# A nanobody against the thiamine biosynthesis protein ThiS

Target, ThiS from Pseudomonadota: MITLTLNGEELQLEDNTNIVQLLQKLNLENKRLAVEINQQIVSRSDFNHHILQNQDKVEIVQAIGGGCNNQKY

Starting nanobody (VHH): QVKLEESGGGLVQAGRSLRLSCAASEHLKKFLTMGWFRQAPGKERESVAVIVRIVALISYADSVKGRFTISRDNAKKTLYLQMNSLKPEDTAVYYCAALSINLLSPTSWGQGTQVTVSS

The two are predicted to dock like this:
């Protein structure tokens, strides 16, 4: 069992869970999403190899129209 | 134990509408994901419409986009599926499902409600 933060909420999941498995459980597979772990963007090609670790800080955001700007208006 | 109870299914003519309801025993904010799934005879269960609260996303199967609408009423602890312009291929048992913020727990499923669409 590991505990991590996803979009500011704490959750528990099984050991050896990769990013693909997390997205599948959340019904988010095949969505255009950006995944950031510990403030580093993870390439989609790495999702299947990246094993989530205890205390990871995970951010999932919709990757629409390059909306990763600092939200300056 | 989270309990989910579907209602609102039945027999309807093609082109008509139904609204399904799913009453939950817990406040809806306890779930990361809530949605409607369906299973037709001889087919695998498929997602129909899902709310993924943690990323503020509502997802629909391509076959129902523009016809079905998922919604919720937090005060009533109820999830809805408005099904418009029903087609015979929408015939299935419809299930309500919810995934708690504790991902070690399995997804909770209702008992299902039959929807039959006649031509």

Residues are numbered sequentially along each chain, without an antibody numbering scheme. All structures and binding changes here are computed, and none has been checked by experiment.

The site on ThiS combines hydrophobic residues (Leu6, Leu11, Leu13, Leu26, Leu28, Ile60) with polar and charged ones (Asn7, Glu9, Gln12, Lys25, Lys31). The nanobody's CDR1 meets the helix at target Leu26. CDR2 reaches from target Glu9 to the loop holding Leu28 and Lys31, while CDR3 lies along the strand around target Gln12.

## The target's helix and neighboring strand

The predicted verdict on Leu32Arg is reduced binding. In CDR1, Leu32 rests against target Leu26, whereas the arginine variant cannot be placed reliably on the target. A charged group probably suits this hydrophobic spot poorly. The starting design remains the current lead.

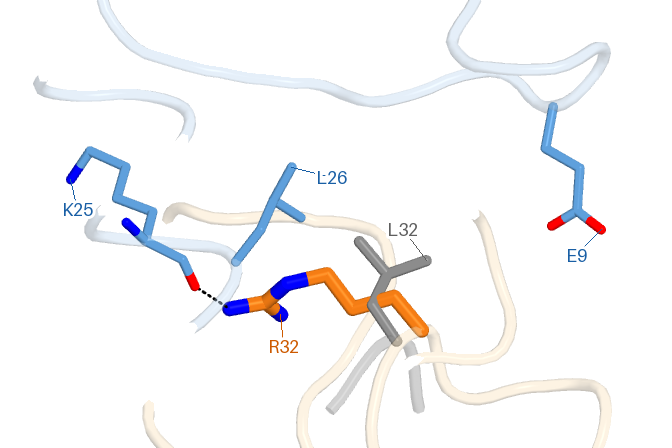
Leu32Arg near target Glu9, Lys25 and Leu26, with the old side chain in gray, the new one in orange and target residues in blue. Here and below, any dashes link polar atoms that lie close in one sampled model; the text counts only contacts that most of the models share.

Here Leu103Glu lowers predicted binding and is set aside. Leu103 of CDR3 nestles against target Leu11, Leu13 and Lys25, and its backbone hydrogen-bonds to that of target Gln12. Glutamate yields no trustworthy binding mode, plausibly because burying a carboxylate among leucines is costly.

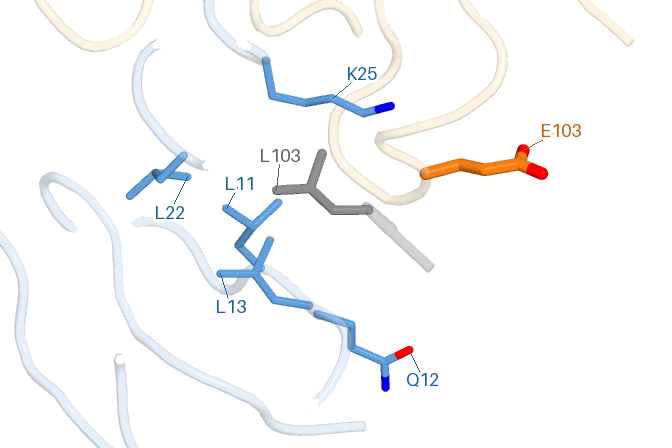
Leu103Glu with target Leu11, Gln12, Leu13, Leu22 and Lys25.

If Val52Thr and Ile101Met are made together, binding is expected to be better. In CDR2, Thr52 keeps valine's contact with target Leu28 and adds a hydrogen bond to the backbone of target Leu26, while binder Thr33 loses its own bond to that backbone. In CDR3, Ile101 only grazes the strand, but Met101 lies against target Glu9 and pairs backbone to backbone with Gln12. Binder Asn102 also gains packing and a hydrogen bond with that glutamine. Either mutation could account for the gain, and both enter the current lead.

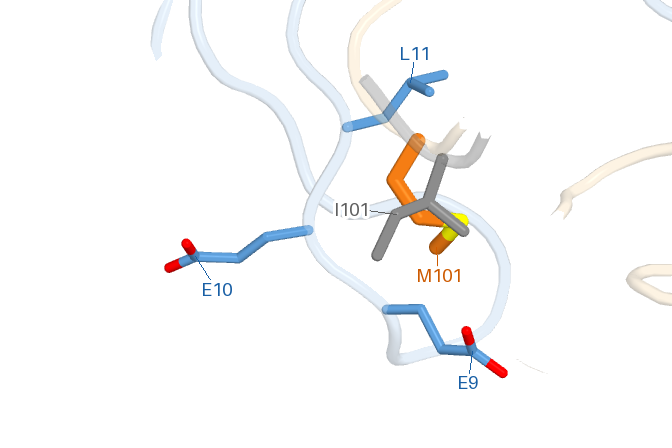
Ile101Met with target Glu9, Glu10 and Leu11.

## Along CDR2 and CDR3

Engineered into the current lead, Ala56Gly and Leu57Ser roughly preserve modelled binding. Position 56 of CDR2 only brushes target Gln62 with either residue. Leu57 leans on target Lys31 and Gln62, which the shorter serine scarcely reaches. Binder Leu32 also loses contact with target Leu11, and binder Leu99 with target Lys25. These contacts seem to contribute little, and the pair is not adopted.

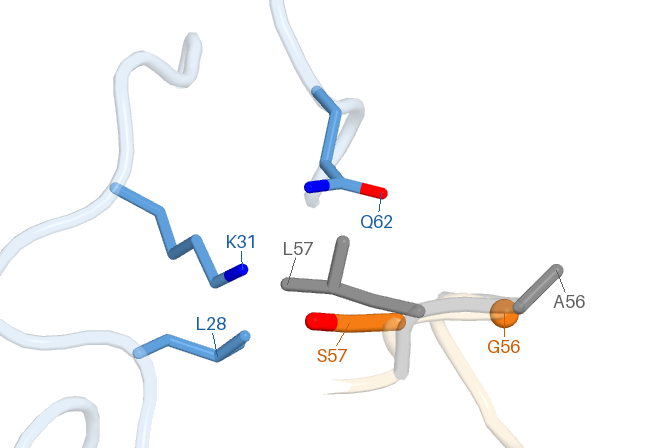
Ala56Gly and Leu57Ser with target Leu28, Lys31 and Gln62.

If we introduce Asn102Asp, the prediction is looser binding. Asn102 hydrogen-bonds to target Gln12 and sits against it. Aspartate hardly meets that residue, and the backbone bond between binder Met101 and Gln12 disappears too. The amide can donate a hydrogen bond where a carboxylate cannot, which may explain the difference. Asn102 stays.

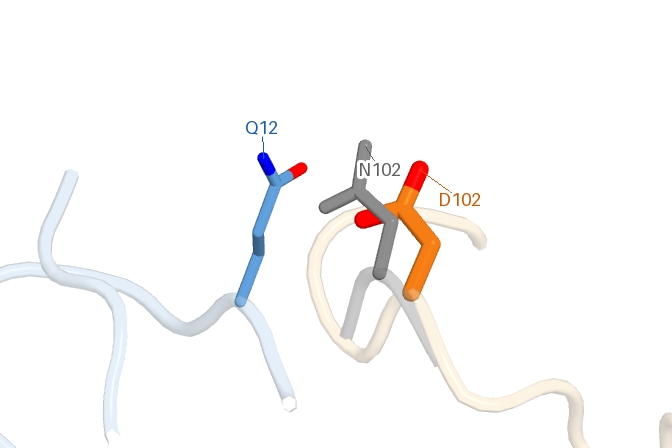
Asn102Asp beside target Gln12.

The computed verdict on Leu99Phe is sharply reduced binding. Leu99 of CDR3 touches target Lys25, but with phenylalanine no dependable complex emerges. A rigid, bulky ring may be hard to accommodate beside the helix. The current lead is unchanged.

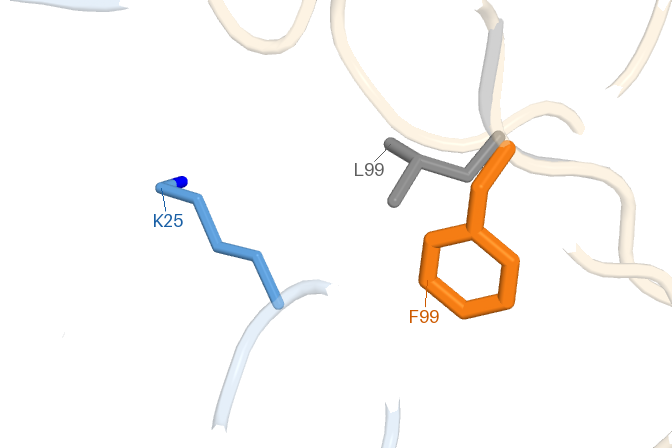
Leu99Phe beside target Lys25.

Here Val55Met lowers modelled binding. Val55 of CDR2 fits against target Leu28 and Ile60, and methionine extends that reach to Val61 and Gln62. Elsewhere, binder Met101 gains target Leu11, but binder Ile54 loses target Glu9 and binder Leu99 loses target Lys25. The longer side chain may shift its neighbors at a cost that outweighs its added contacts, so valine is retained.

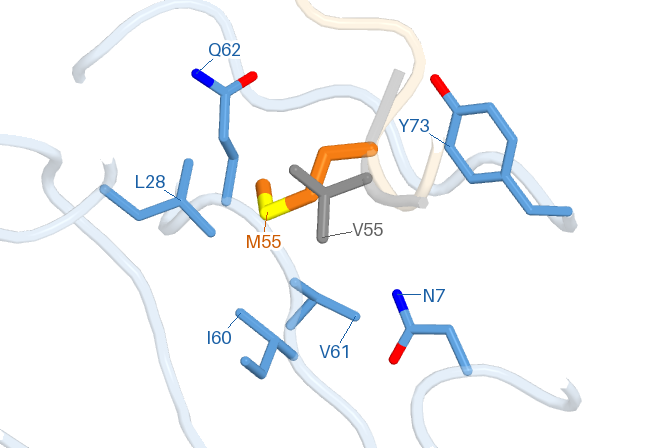
Val55Met among target residues including Leu28, Ile60, Val61 and Gln62.

If Leu104Val is made, binding is expected to be comparable. Leu104 of CDR3 covers target Met1, Gln12, Leu13 and Glu14. Valine keeps all but Gln12, while binder Leu57 slips off target Gln62. A smaller aliphatic residue appears adequate, but the current lead keeps leucine.

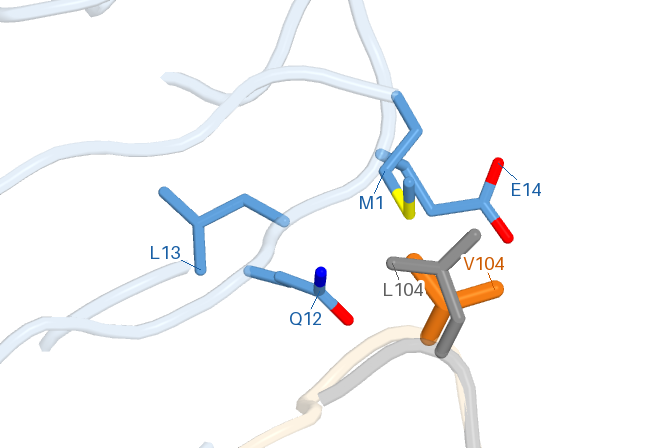
Leu104Val with target Met1, Gln12, Leu13 and Glu14.

Built into the current lead, Leu57Ser and Met101Ile loosen predicted binding, and neither is kept. Serine again gives up close contact with target Lys31 and Gln62. Ile101 meets target Leu11 but lacks methionine's contact with Glu9 and its backbone bond to Gln12, and binder Leu104 also loses Gln12. Since Leu57Ser is tolerated alongside Ala56Gly, the reversion at 101 is the likelier cause, although it is not tested alone.

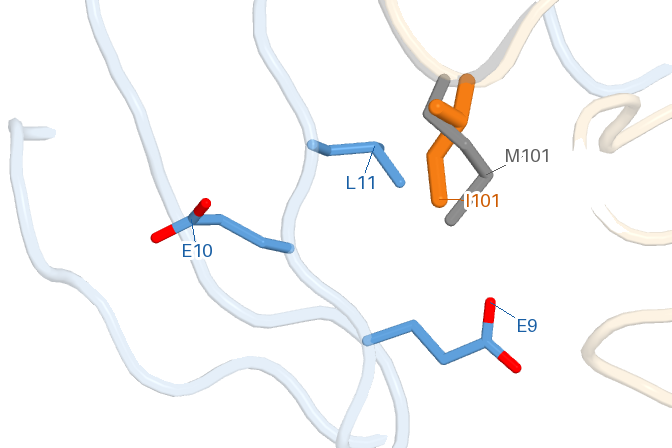
Met101Ile with target Glu9, Glu10 and Leu11.

## Around target Glu9 and Leu11

If we introduce Leu32Ile, the model shows tighter binding. In the current lead, Leu32 touches target Leu11 and Leu26, and isoleucine keeps the same partners. The visible change is that binder Met101 now also rests on target Leu11. Branching closer to the backbone may let CDR1 and CDR3 fit this hydrophobic patch more snugly. Ile32 is carried forward.

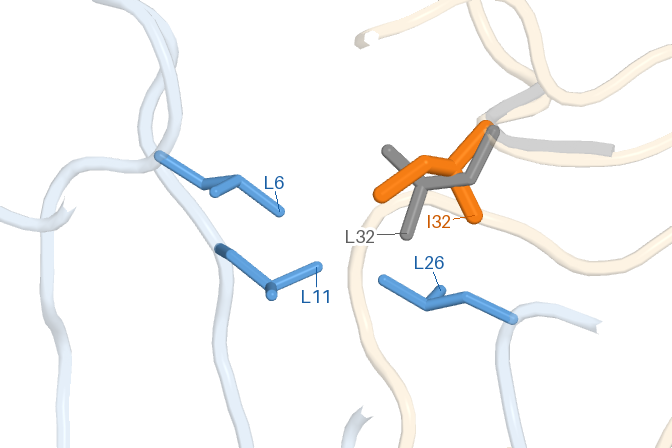
Leu32Ile with target Leu6, Leu11 and Leu26.

For Ile54Pro, the predicted verdict is reduced binding. Both residues contact target Leu6 and Glu9 and make a backbone hydrogen bond to Asn7. The losses lie elsewhere: binder Val55 leaves target Leu28, binder Ser59 loses its hydrogen bond to target Lys31, and binder Leu104 leaves target Gln12. Proline's constrained backbone may alter how the nanobody sits. Ile54 remains.

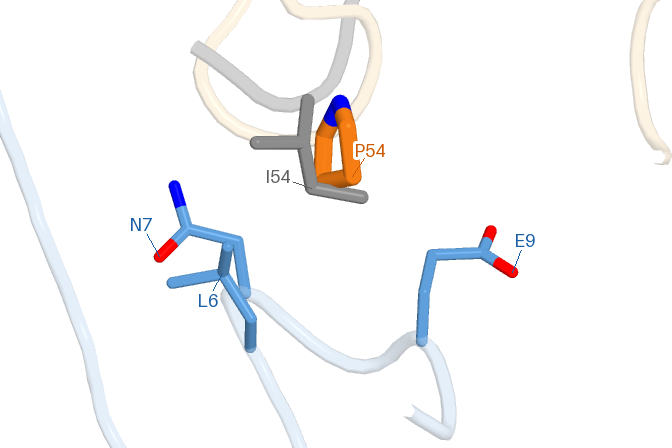
Ile54Pro with target Leu6, Asn7 and Glu9.

Here Ile32Leu and Arg53Val together lower computed binding greatly, and both are discarded. Arg53 of CDR2 forms a salt bridge with target Glu9, whereas valine finds no lasting partner. Leu32 still touches target Leu11 and Leu26, but binder Met101 loses target Leu11 and binder Leu104 loses target Gln12. The variant both undoes a favorable mutation and removes a charge pair, so it cannot separate their costs.

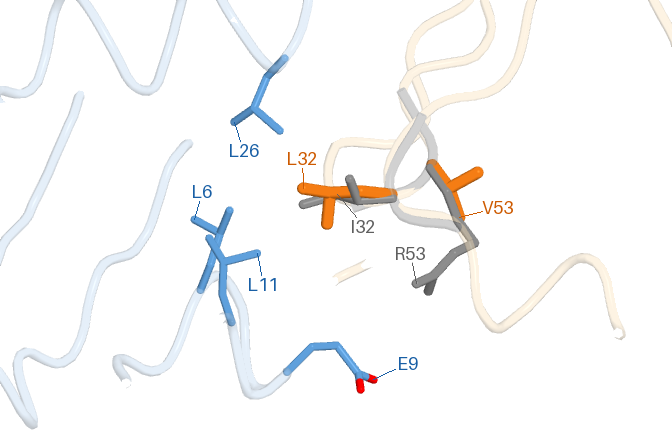
Ile32Leu and Arg53Val with target Leu6, Glu9, Leu11 and Leu26.

If Leu103Arg is made, binding is expected to be far poorer. Leu103 now sits among target Leu11, Leu13, Lys25 and Leu26 and retains its backbone bond to Gln12. The arginine variant has no reliable placement. With both charges unfavorable here, the position appears to need a hydrophobic side chain, and leucine stays.

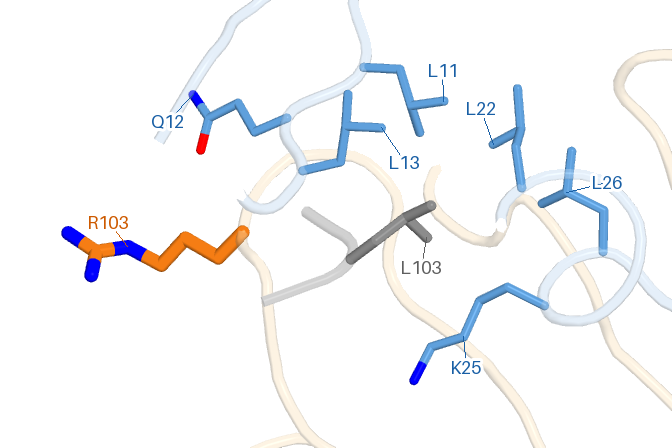
Leu103Arg, laid onto the earlier design's pose, with target Leu11, Gln12, Leu13, Leu22, Lys25 and Leu26.

Engineered into the current lead, Arg53Phe loosens predicted binding severely and is dropped. The salt bridge to target Glu9 vanishes, and the ring makes no persistent contact in its place. This mutation isolates position 53 and suggests that bulk cannot substitute for the charge pair.

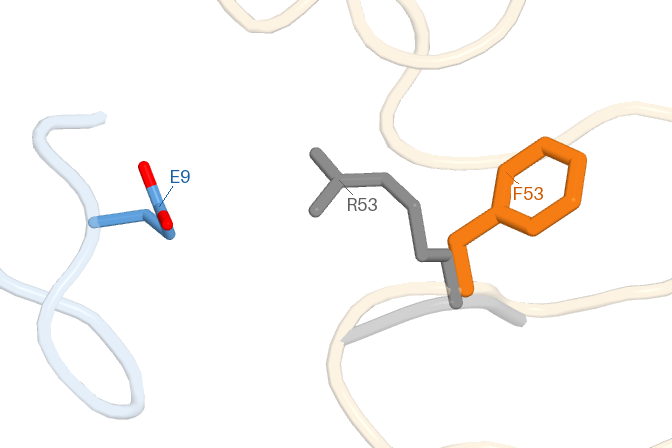
Arg53Phe beside target Glu9.

## CDR3 positions 99 and 104

If we introduce Leu99Lys, the prediction is tighter binding. Leucine lies against target Lys25, while lysine only skims it, and binder Thr33 gains contact with target Leu26. The contacts do not readily explain the gain, especially with like charges nearby. Possibly the flexible lysine turns toward solvent and lets CDR1 settle, as a rigid phenylalanine might not. Lys99 joins the current lead.

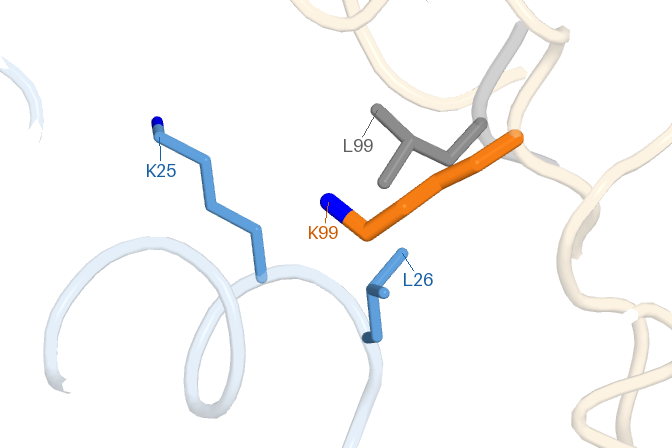
Leu99Lys with target Lys25 and Leu26.

The modelled verdict on Leu104Tyr is greatly reduced binding. Tyrosine touches the same target residues as leucine (Met1, Gln12, Leu13 and Glu14), but binder Asn102 loses its hydrogen bond to Gln12. Given that valine is tolerated, the large ring may disturb the fit of CDR3 along the strand. Leu104 is retained.

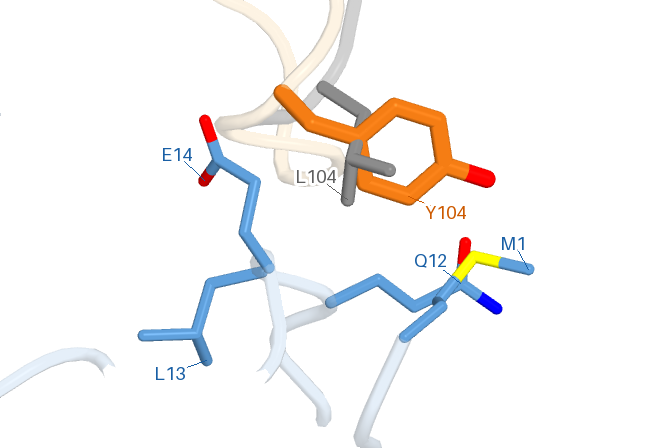
Leu104Tyr with target Met1, Gln12, Leu13 and Glu14.

## CDR2 positions 54 to 59

Here Ser59Arg keeps predicted binding about steady. Ser59 is now only in glancing contact with target Asn27 and Lys31. Arginine hydrogen-bonds to the backbones of target Asn27 and Glu29 and forms a salt bridge with Glu29, while binder Lys99 gains a bond to the backbone of target Lys25. However, the arginine also lies against the positively charged target Lys31. Repulsion and the cost of shedding water may cancel the gains, and the mutation is not adopted.

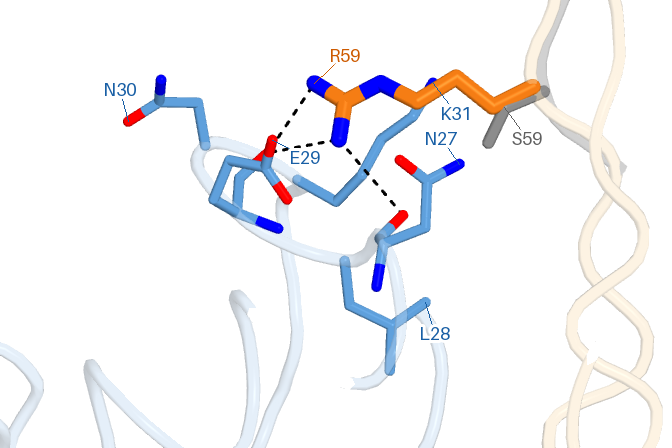
Ser59Arg with target Asn27, Leu28, Glu29, Asn30 and Lys31.

If Ile54Met and Ala56Glu are made together, binding is expected to be poorer. Met54 keeps isoleucine's contacts with target Leu6 and Glu9 and the backbone bond to Asn7. Neither alanine nor glutamate at 56 engages the target consistently. The contacts do not explain the decline or show which mutation causes it, and both are left out.

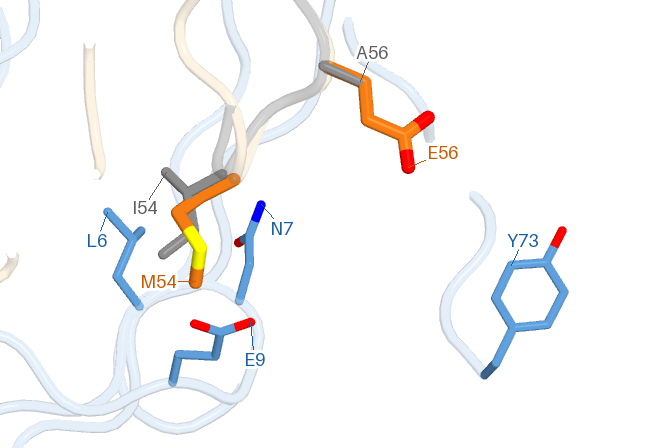
Ile54Met and Ala56Glu with target Leu6, Asn7, Glu9 and Tyr73.

Placed in the current lead, Leu57Ile roughly preserves computed binding. Isoleucine keeps leucine's contacts with target Lys31 and Gln62 and adds Leu28. The extra contact brings no clear benefit, consistent with a permissive position, so Leu57 stays.

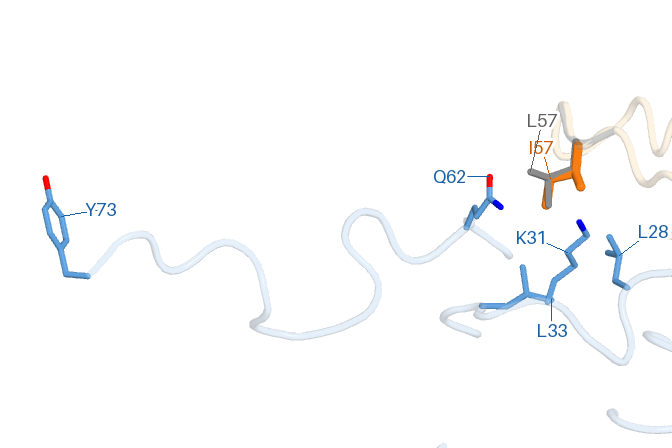
Leu57Ile with target Leu28, Lys31, Leu33, Gln62 and Tyr73.

## The whole interface

The best design carries Leu32Ile, Val52Thr, Leu99Lys and Ile101Met. It is predicted to bind far better than the starting nanobody, and its interface is modelled with confidence.

Final sequence: QVKLEESGGGLVQAGRSLRLSCAASEHLKKFITMGWFRQAPGKERESVAVITRIVALISYADSVKGRFTISRDNAKKTLYLQMNSLKPEDTAVYYCAAKSMNLLSPTSWGQGTQVTVSS

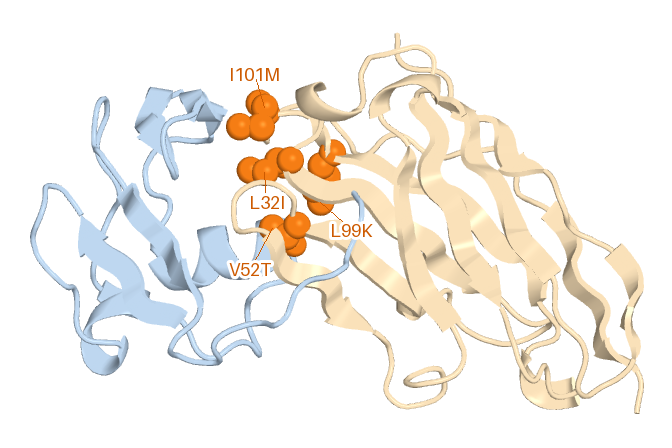
The final complex, with the target in pale blue, the binder in pale orange and the side chains that differ from the start as orange spheres.

Against ThiS, the predictions favor aliphatic side chains over the target's leucines. Binder Leu103 covers target Leu11 and Leu13, binder Ile32 meets target Leu11 and Leu26, and binder Ile54 and Val55 cover target Leu6, Leu28 and Ile60 between them. Leucine or valine serves at binder position 104.

They also favor specific polar partners: binder Arg53 for target Glu9, and binder Asn102 and the adjoining CDR3 backbone for target Gln12. Binder Thr52, which bonds to the backbone of target Leu26, is favored together with Met101. Lysine is preferred at binder position 99 despite little direct contact, and positions 57 and 59 allow some variation.

The changes to avoid in the binder, according to these predictions, are arginine at 32, either charge at 103, aspartate at 102, loss of Arg53, aromatic rings at 99 or 104, proline at 54 and methionine at 55. Added contacts alone do not ensure better predicted binding, so a new side chain should also suit the local charge and leave its neighbors well seated.